# Nanobody variants against a bacterial response regulatory domain-containing protein

Target, a response regulatory domain-containing protein from bacteria: MDTCSMPNPILVNDDEPAILKLMARILSKNGHAVDTASNGEEGIKKIEANDYSLILTDIKMPGISGHQVFEHLRNKAKKATPVIGMSGTPWLLDQNNFDAVLQKPSSLKEMLHLIRQFTEK

Starting nanobody, numbered sequentially along its chain: QVQLQESGGGLVQAGGSLRLSCAASGIILSSNDAAWYRQTPGKQRERIAIIESDGGTKYVDSVKGRFTISRDDAKNTMYLQMNSLIPEDTAVYYCNLLERGPNYLLRFWGRGTQVTVSS

Backbone model:
Amino acid sequence: MDTCSMPNPILVNDDEPAILKLMARILSKNGHAVDTASNGEEGIKKIEANDYSLILTDIKMPGISGHQVFEHLRNKAKKATPVIGMSGTPWLLDQNNFDAVLQKPSSLKEMLHLIRQFTEK
Amino acid sequence: QVQLQESGGGLVQAGGSLRLSCAASGIILSSNDAAWYRQTPGKQRERIAIIESDGGTKYVDSVKGRFTISRDDAKNTMYLQMNSLIPEDTAVYYCNLLERGPNYLLRFWGRGTQVTVSS
């Protein structure tokens, strides 16, 4: 019996290296295993190859957007993994199918609040 | 924490009516946007009706005129009145709530209730 199974990591997908580094540090300090992707194509490849407990993705990325990563996750990879979209722009209800959206910048408290909603068993 | 519980589903003859309820705890329905979704096997969940915090309602064309979303703020409960049901309405119906924070949006889901419309 596997009584010590580790939670799957959180994937952080953002095209800004400073954001990836900061997010990985914050999430690791708060007890999460973290994987990163620097663009939407890398994010999709990792989603296909691995199972994640939660995905945080920038919505606006050059090339493959966070919306496209989400659509791939649901429609191609057939995974129900929760997705938090990160956006610096105003959001509209009808344009967002993510499980949550977090405005950039936001407080650490708000980010951790959202993450807890999806990582509690 | 936040819980959404759907009820009122079941088997009904074509042409019949059902009223679905979604009781919420841990969150105030009237302070948030609330919606009904439905899902048939092999398809994505479809949002079919929404009631916004200001009371505004919207429907997809396939249910407009037949379904009415409403809420009772005193009971913290949302409803979907479903009239003139057709077999194509057969699905699992989900309650959905959208929490708006200063810098975030967060979706909550119920467990779903089955509606089956026989011909």

All structures and outcomes here were computed, and none was measured experimentally.

## E to Y at position 52, N to S at position 103, R to N at position 107

Predicted binding improved greatly, and this variant became the parent. In CDR3, the smaller S103 kept the backbone hydrogen bond to target strand residue Q103 and one bond to helix residue E110. N107 held the target's F98 and D99 as arginine had, but bonded to the side chain of target N96 instead of its backbone. Position 52, in CDR2, had no lasting contact either way. The pose also moved and framework R45 gained bonds to target N97, so no single swap could be credited.

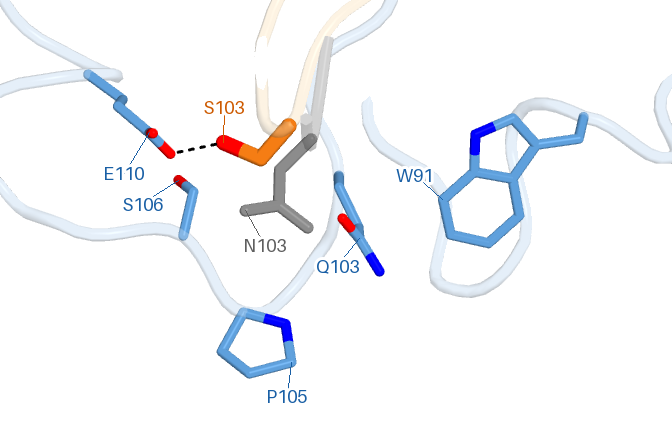
N to S at position 103 beside target W91, Q103 and E110, with the old side chain gray, the new one orange and target residues blue. Only one of the repeated predictions is pictured each time, with dashes for its possible hydrogen bonds; the text counts only contacts that most of the models share.

## S to K at position 103, L to Y at position 106

This pair reduced predicted binding, so the parent was kept. Lysine lay against target E110 but lost serine's hydrogen bond and formed no salt bridge. Tyrosine extended leucine's contact with target F118 to L114 and Q117, while binder Y104 lost target L102 and H113. The larger side chains may have displaced their neighbor.

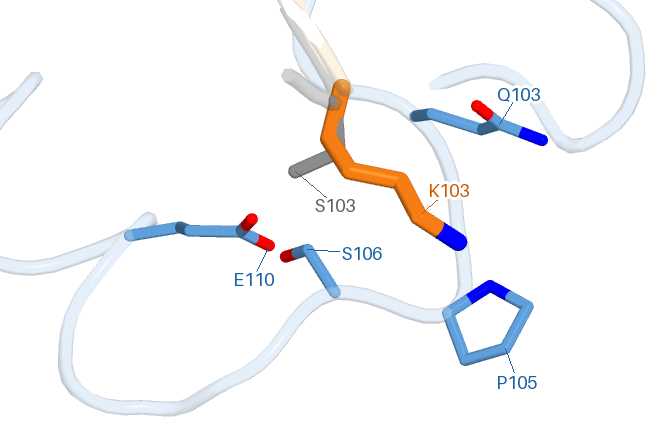
S to K at position 103 near target Q103, S106 and E110.

## E to R at position 99, G to M at position 101

Predicted binding improved, making this the new parent. Neither CDR3 position held a steady contact before or after. Binder Q39 gained a hydrogen bond to target N75, while binder P102 and Y104 lost contact with target E110 and H113, respectively. The contacts did not clearly explain the gain; an effect on loop shape was one possibility.

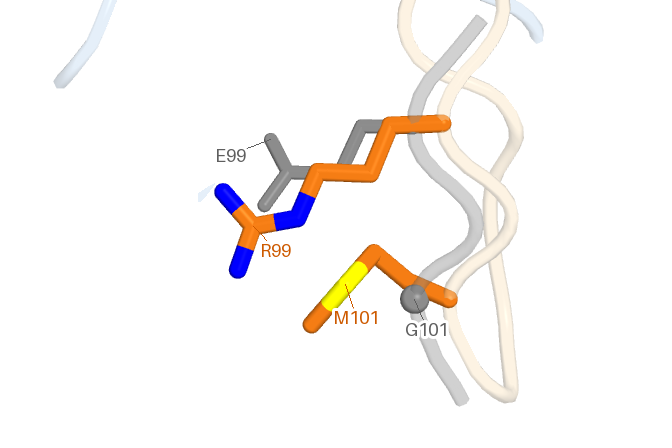
E to R at position 99 and G to M at position 101, with no target residue close enough to draw.

## L to V at position 105, L to T at position 106

The variant was dropped, with predicted binding greatly reduced. Valine kept the backbone bond and packing with target V101 but no longer reached P90. Threonine gave up target F118 and only grazed the surrounding residues. These short, branched side chains probably left nonpolar surface uncovered.

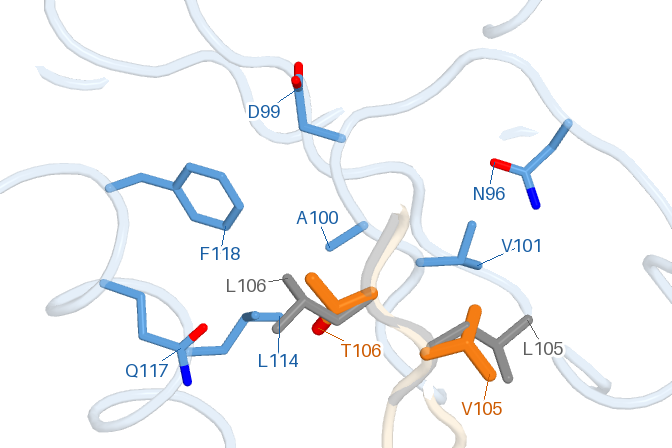
L to V at position 105 and L to T at position 106 near target V101, L114 and F118.

## S to H at position 103, L to M at position 105, N to R at position 107

Predicted binding was sharply reduced, and the parent stayed. Histidine rested on target E110 without serine's hydrogen bond, and methionine, though hydrophobic, missed target P90. Arginine bonded to the backbone of target N96 instead of its side chain, and binder R45 lost two bonds to target N97. Any of these could have contributed.

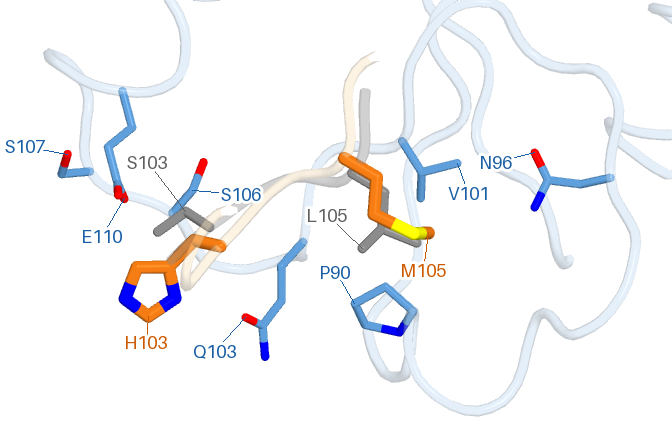
S to H at position 103 and L to M at position 105 near target P90, V101, Q103 and E110.

## G to T at position 56, L to E at position 105, L to I at position 106

These swaps reduced predicted binding and were discarded. Position 56, in CDR2, stayed off the interface. Glutamate gained a hydrogen bond to target N96 but lost P90 and put a charge beside nonpolar V101, probably a poor trade. Isoleucine exchanged target F118 for L114 and Q117.

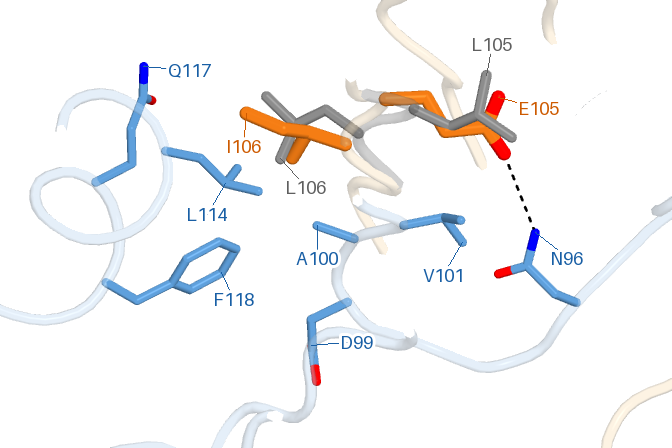
L to E at position 105 and L to I at position 106 near target N96, V101, L114 and F118.

## P to L at position 102, N to Y at position 107

A large reduction in predicted binding ruled this variant out. In CDR3, leucine packed on target E110, which proline had only brushed, and bonded to it through the backbone, while binder S103 lost its own bond there. Tyrosine lay across target N96, D99 and A100 but lacked asparagine's bonds to N96 and F98. Packing was apparently no substitute for those polar links.

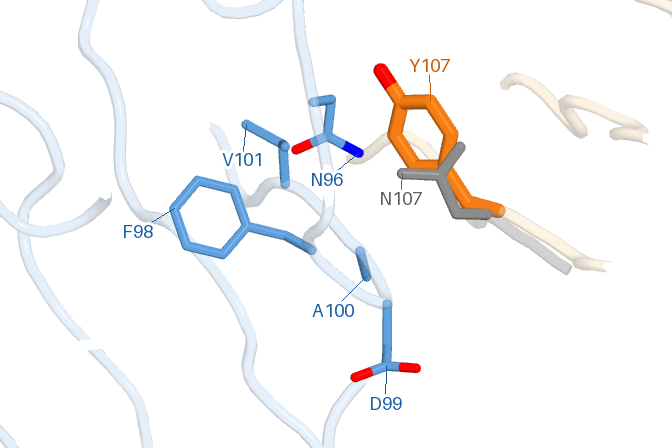
N to Y at position 107 near target N96, F98, D99 and A100.

## S to N at position 103, N to P at position 107

Predicted binding was again greatly reduced, leaving the parent in place. Asparagine traded serine's bond to target E110 for bonds to target S107. Proline, which has no backbone NH or polar side chain, lost every hydrogen bond at position 107 and merely touched target D99. That loss was the likelier cause.

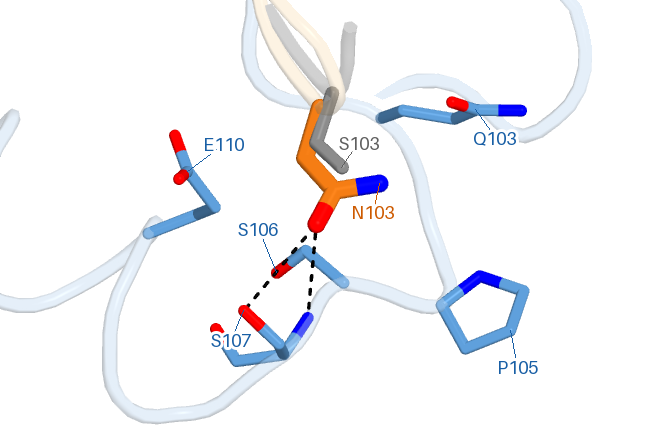
S to N at position 103 near target Q103, S106, S107 and E110.

## L to V at position 29, D to S at position 54, G to T at position 56

Predicted binding was essentially unchanged, and the parent was retained. Position 29 in CDR1 and positions 54 and 56 in CDR2 had no stable target contact with either set of residues, which fitted the neutral result.

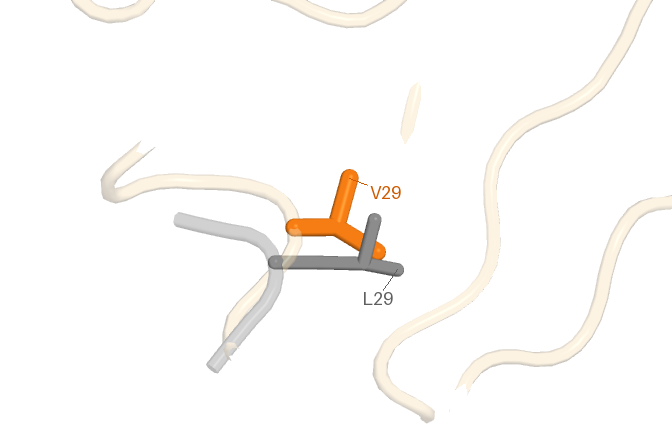
L to V at position 29, with no target residue near enough to draw.

## S to V at position 103, Y to G at position 104

With predicted binding reduced, this variant was set aside. Valine touched target E110 but had no hydroxyl to bond with it. Glycine removed the CDR3 ring that had packed on target L102 and L114 and bonded to Q117, probably leaving a gap between the target's strand and helix.

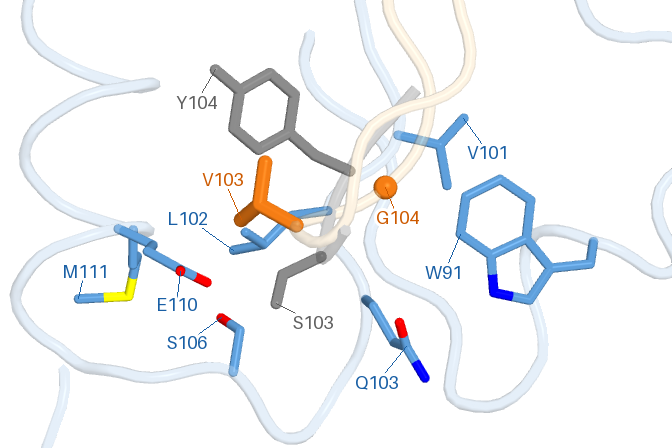
S to V at position 103 and Y to G at position 104 near target L102, Q103 and E110.

## S to G at position 103, L to R at position 106

This variant improved predicted binding and became the parent. Glycine kept only the backbone bond to target Q103, so the bond to E110 appeared dispensable in this combination. Arginine preserved the packing on target F118 and added hydrogen bonds to Q117 and the D99 backbone, plausibly because it joins a long nonpolar stem to a polar tip. Binder Y104 also gained a bond to target H113.

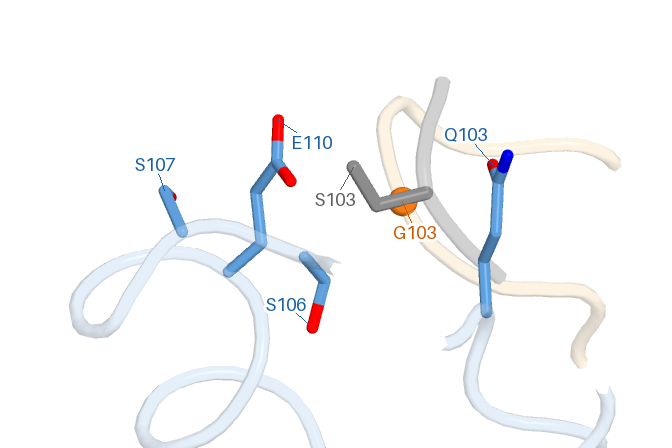
S to G at position 103 near target Q103, S106 and E110.

## P to L at position 102, Y to N at position 104

Predicted binding was greatly reduced, so neither swap was kept. Leucine, like proline, hardly met the target. Asparagine still touched target L102 and bonded to the Q103 backbone, but lost L114, H113 and Q117, seemingly too short to reach the helix. Binder G103 also lost its backbone bond to the strand.

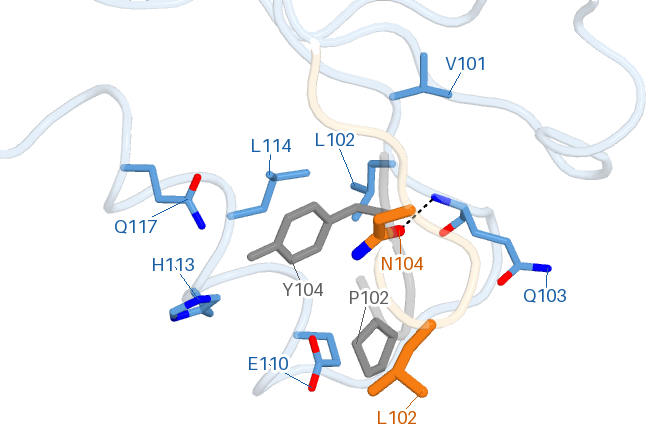
Y to N at position 104 and P to L at position 102 near target L102, E110, H113, L114 and Q117.

## K to T at position 58, P to L at position 102, N to Q at position 107

The three swaps sharply reduced predicted binding and were not adopted. Threonine lost a faint CDR2 contact with target D94, and leucine settled against target E110. Glutamine kept bonds to target N96, F98 and D99 but stopped packing on D99, while binder R45 lost two bonds to target N97. The longer amide may have disturbed this loop, though the leucine could also have been responsible.

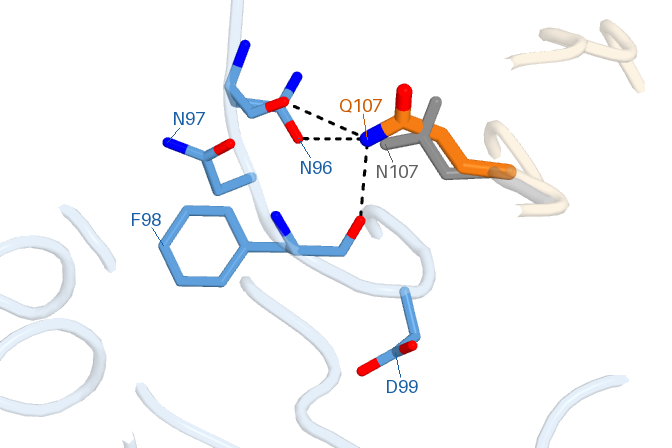
N to Q at position 107 near target N96, N97, F98 and D99.

## P to S at position 102, L to V at position 105

Here predicted binding was reduced, and the parent stood. Serine added a hydrogen bond to target E110, while valine held target V101 but again fell short of P90. The new bond probably could not offset the lost packing or the loss of proline's rigidity.

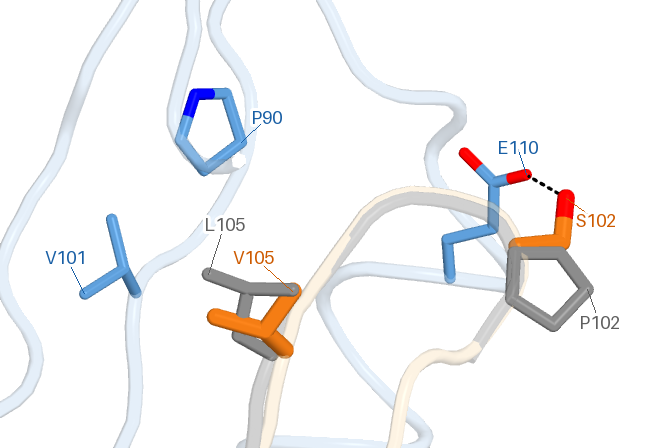
L to V at position 105 and P to S at position 102 near target P90, V101 and E110.

## L to N at position 105, R to Y at position 106

This pair was rejected after a large reduction in predicted binding. Polar asparagine kept the backbone bond to target V101 but packed on neither V101 nor P90. Tyrosine covered target L114, Q117 and F118 without arginine's bonds to D99 and Q117. Each swap seemed to remove something useful.

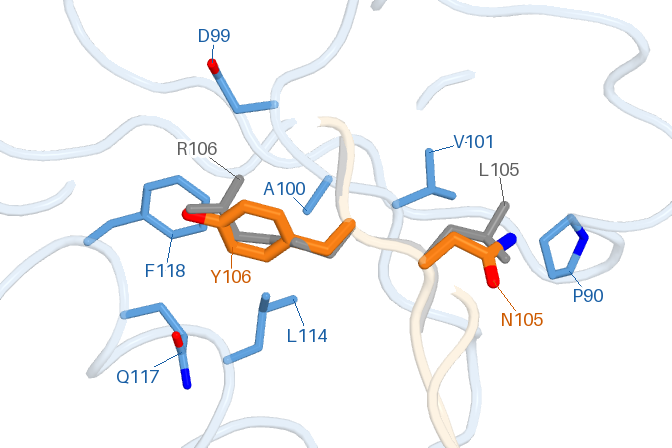
R to Y at position 106 and L to N at position 105 near target P90, D99, V101, Q117 and F118.

## G to I at position 103, Y to V at position 104

Predicted binding was reduced, and the parent was kept. Isoleucine added packing on target Q103 and E110, but valine retained only target L114, losing L102 and the bonds to H113 and Q117. New bonds from binder Y52 and R100 to target D94 apparently did not compensate.

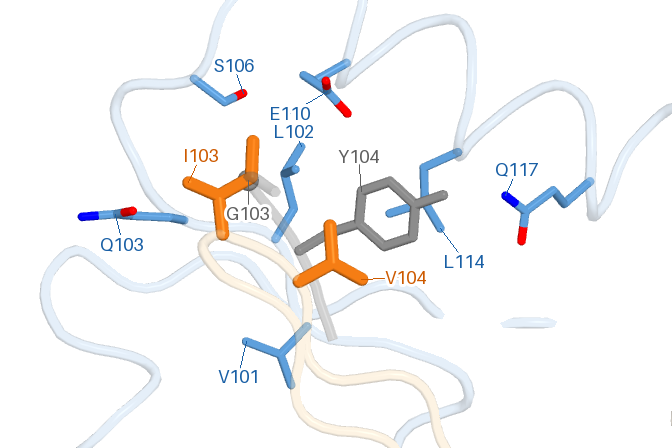
Y to V at position 104 and G to I at position 103 near target L102, Q103, E110, L114 and Q117.

## G to E at position 103, Y to K at position 104

These swaps greatly reduced predicted binding and were dropped. The pose changed, and neither charged residue kept a steady contact, not even the backbone bond to target Q103. Glutamate may have been repelled by target E110, and lysine likely suited the nonpolar L102 and L114 poorly.

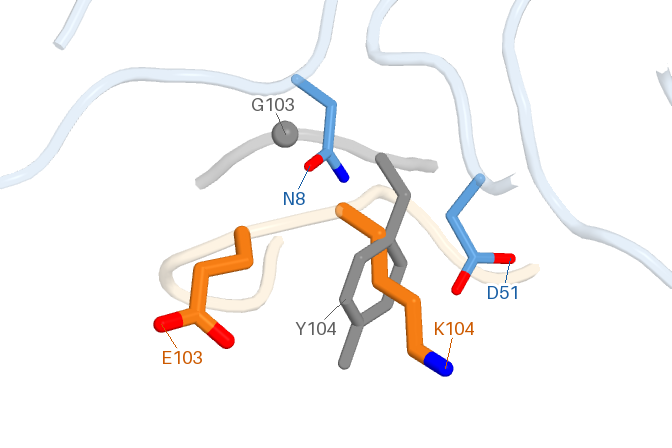
Y to K at position 104 and G to E at position 103, with the old binder laid onto the new pose and target N8 and D51 drawn.

## The final design

The best design overall carried Y52, R99, M101, G103, R106 and N107. Its predicted binding was greatly improved over the start, and its interface was modelled with confidence.

Final sequence: QVQLQESGGGLVQAGGSLRLSCAASGIILSSNDAAWYRQTPGKQRERIAIIYSDGGTKYVDSVKGRFTISRDDAKNTMYLQMNSLIPEDTAVYYCNLLRRMPGYLRNFWGRGTQVTVSS

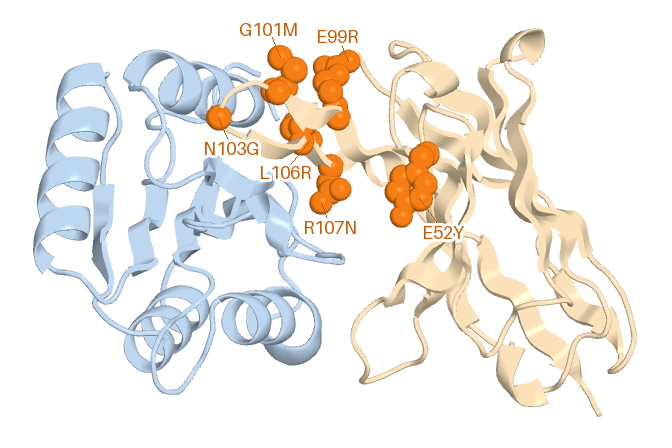
The final complex, with the target pale blue, the binder pale orange and side chains that differ from the start as orange spheres.

## What the target wants from a binder

The predictions favored a CDR3 whose positions 103, 105 and 107 made backbone bonds to target Q103, V101 and D99. Binder framework residues supported it, with Q44 on target E71 and R45, R47 and W109 on the loop from D94 to F98.

Swaps always came in groups, so the side-chain preferences were inferences. Position 103 did best small, as glycine or serine. Position 104 favored tyrosine, which packed on target L102 and L114 and bonded to H113 and Q117. Position 105 favored leucine, spanning target P90 and V101. Position 106 suited arginine, which combined packing on target F118 with hydrogen bonds, and position 107 suited asparagine's short amide against target N96 and F98.

The predictions argued against bulk or charge at position 103, against replacing binder P102, Y104, L105 or N107, and against giving up the contact with target F118. Extra contacts with target E110 did not rescue variants that lost those features.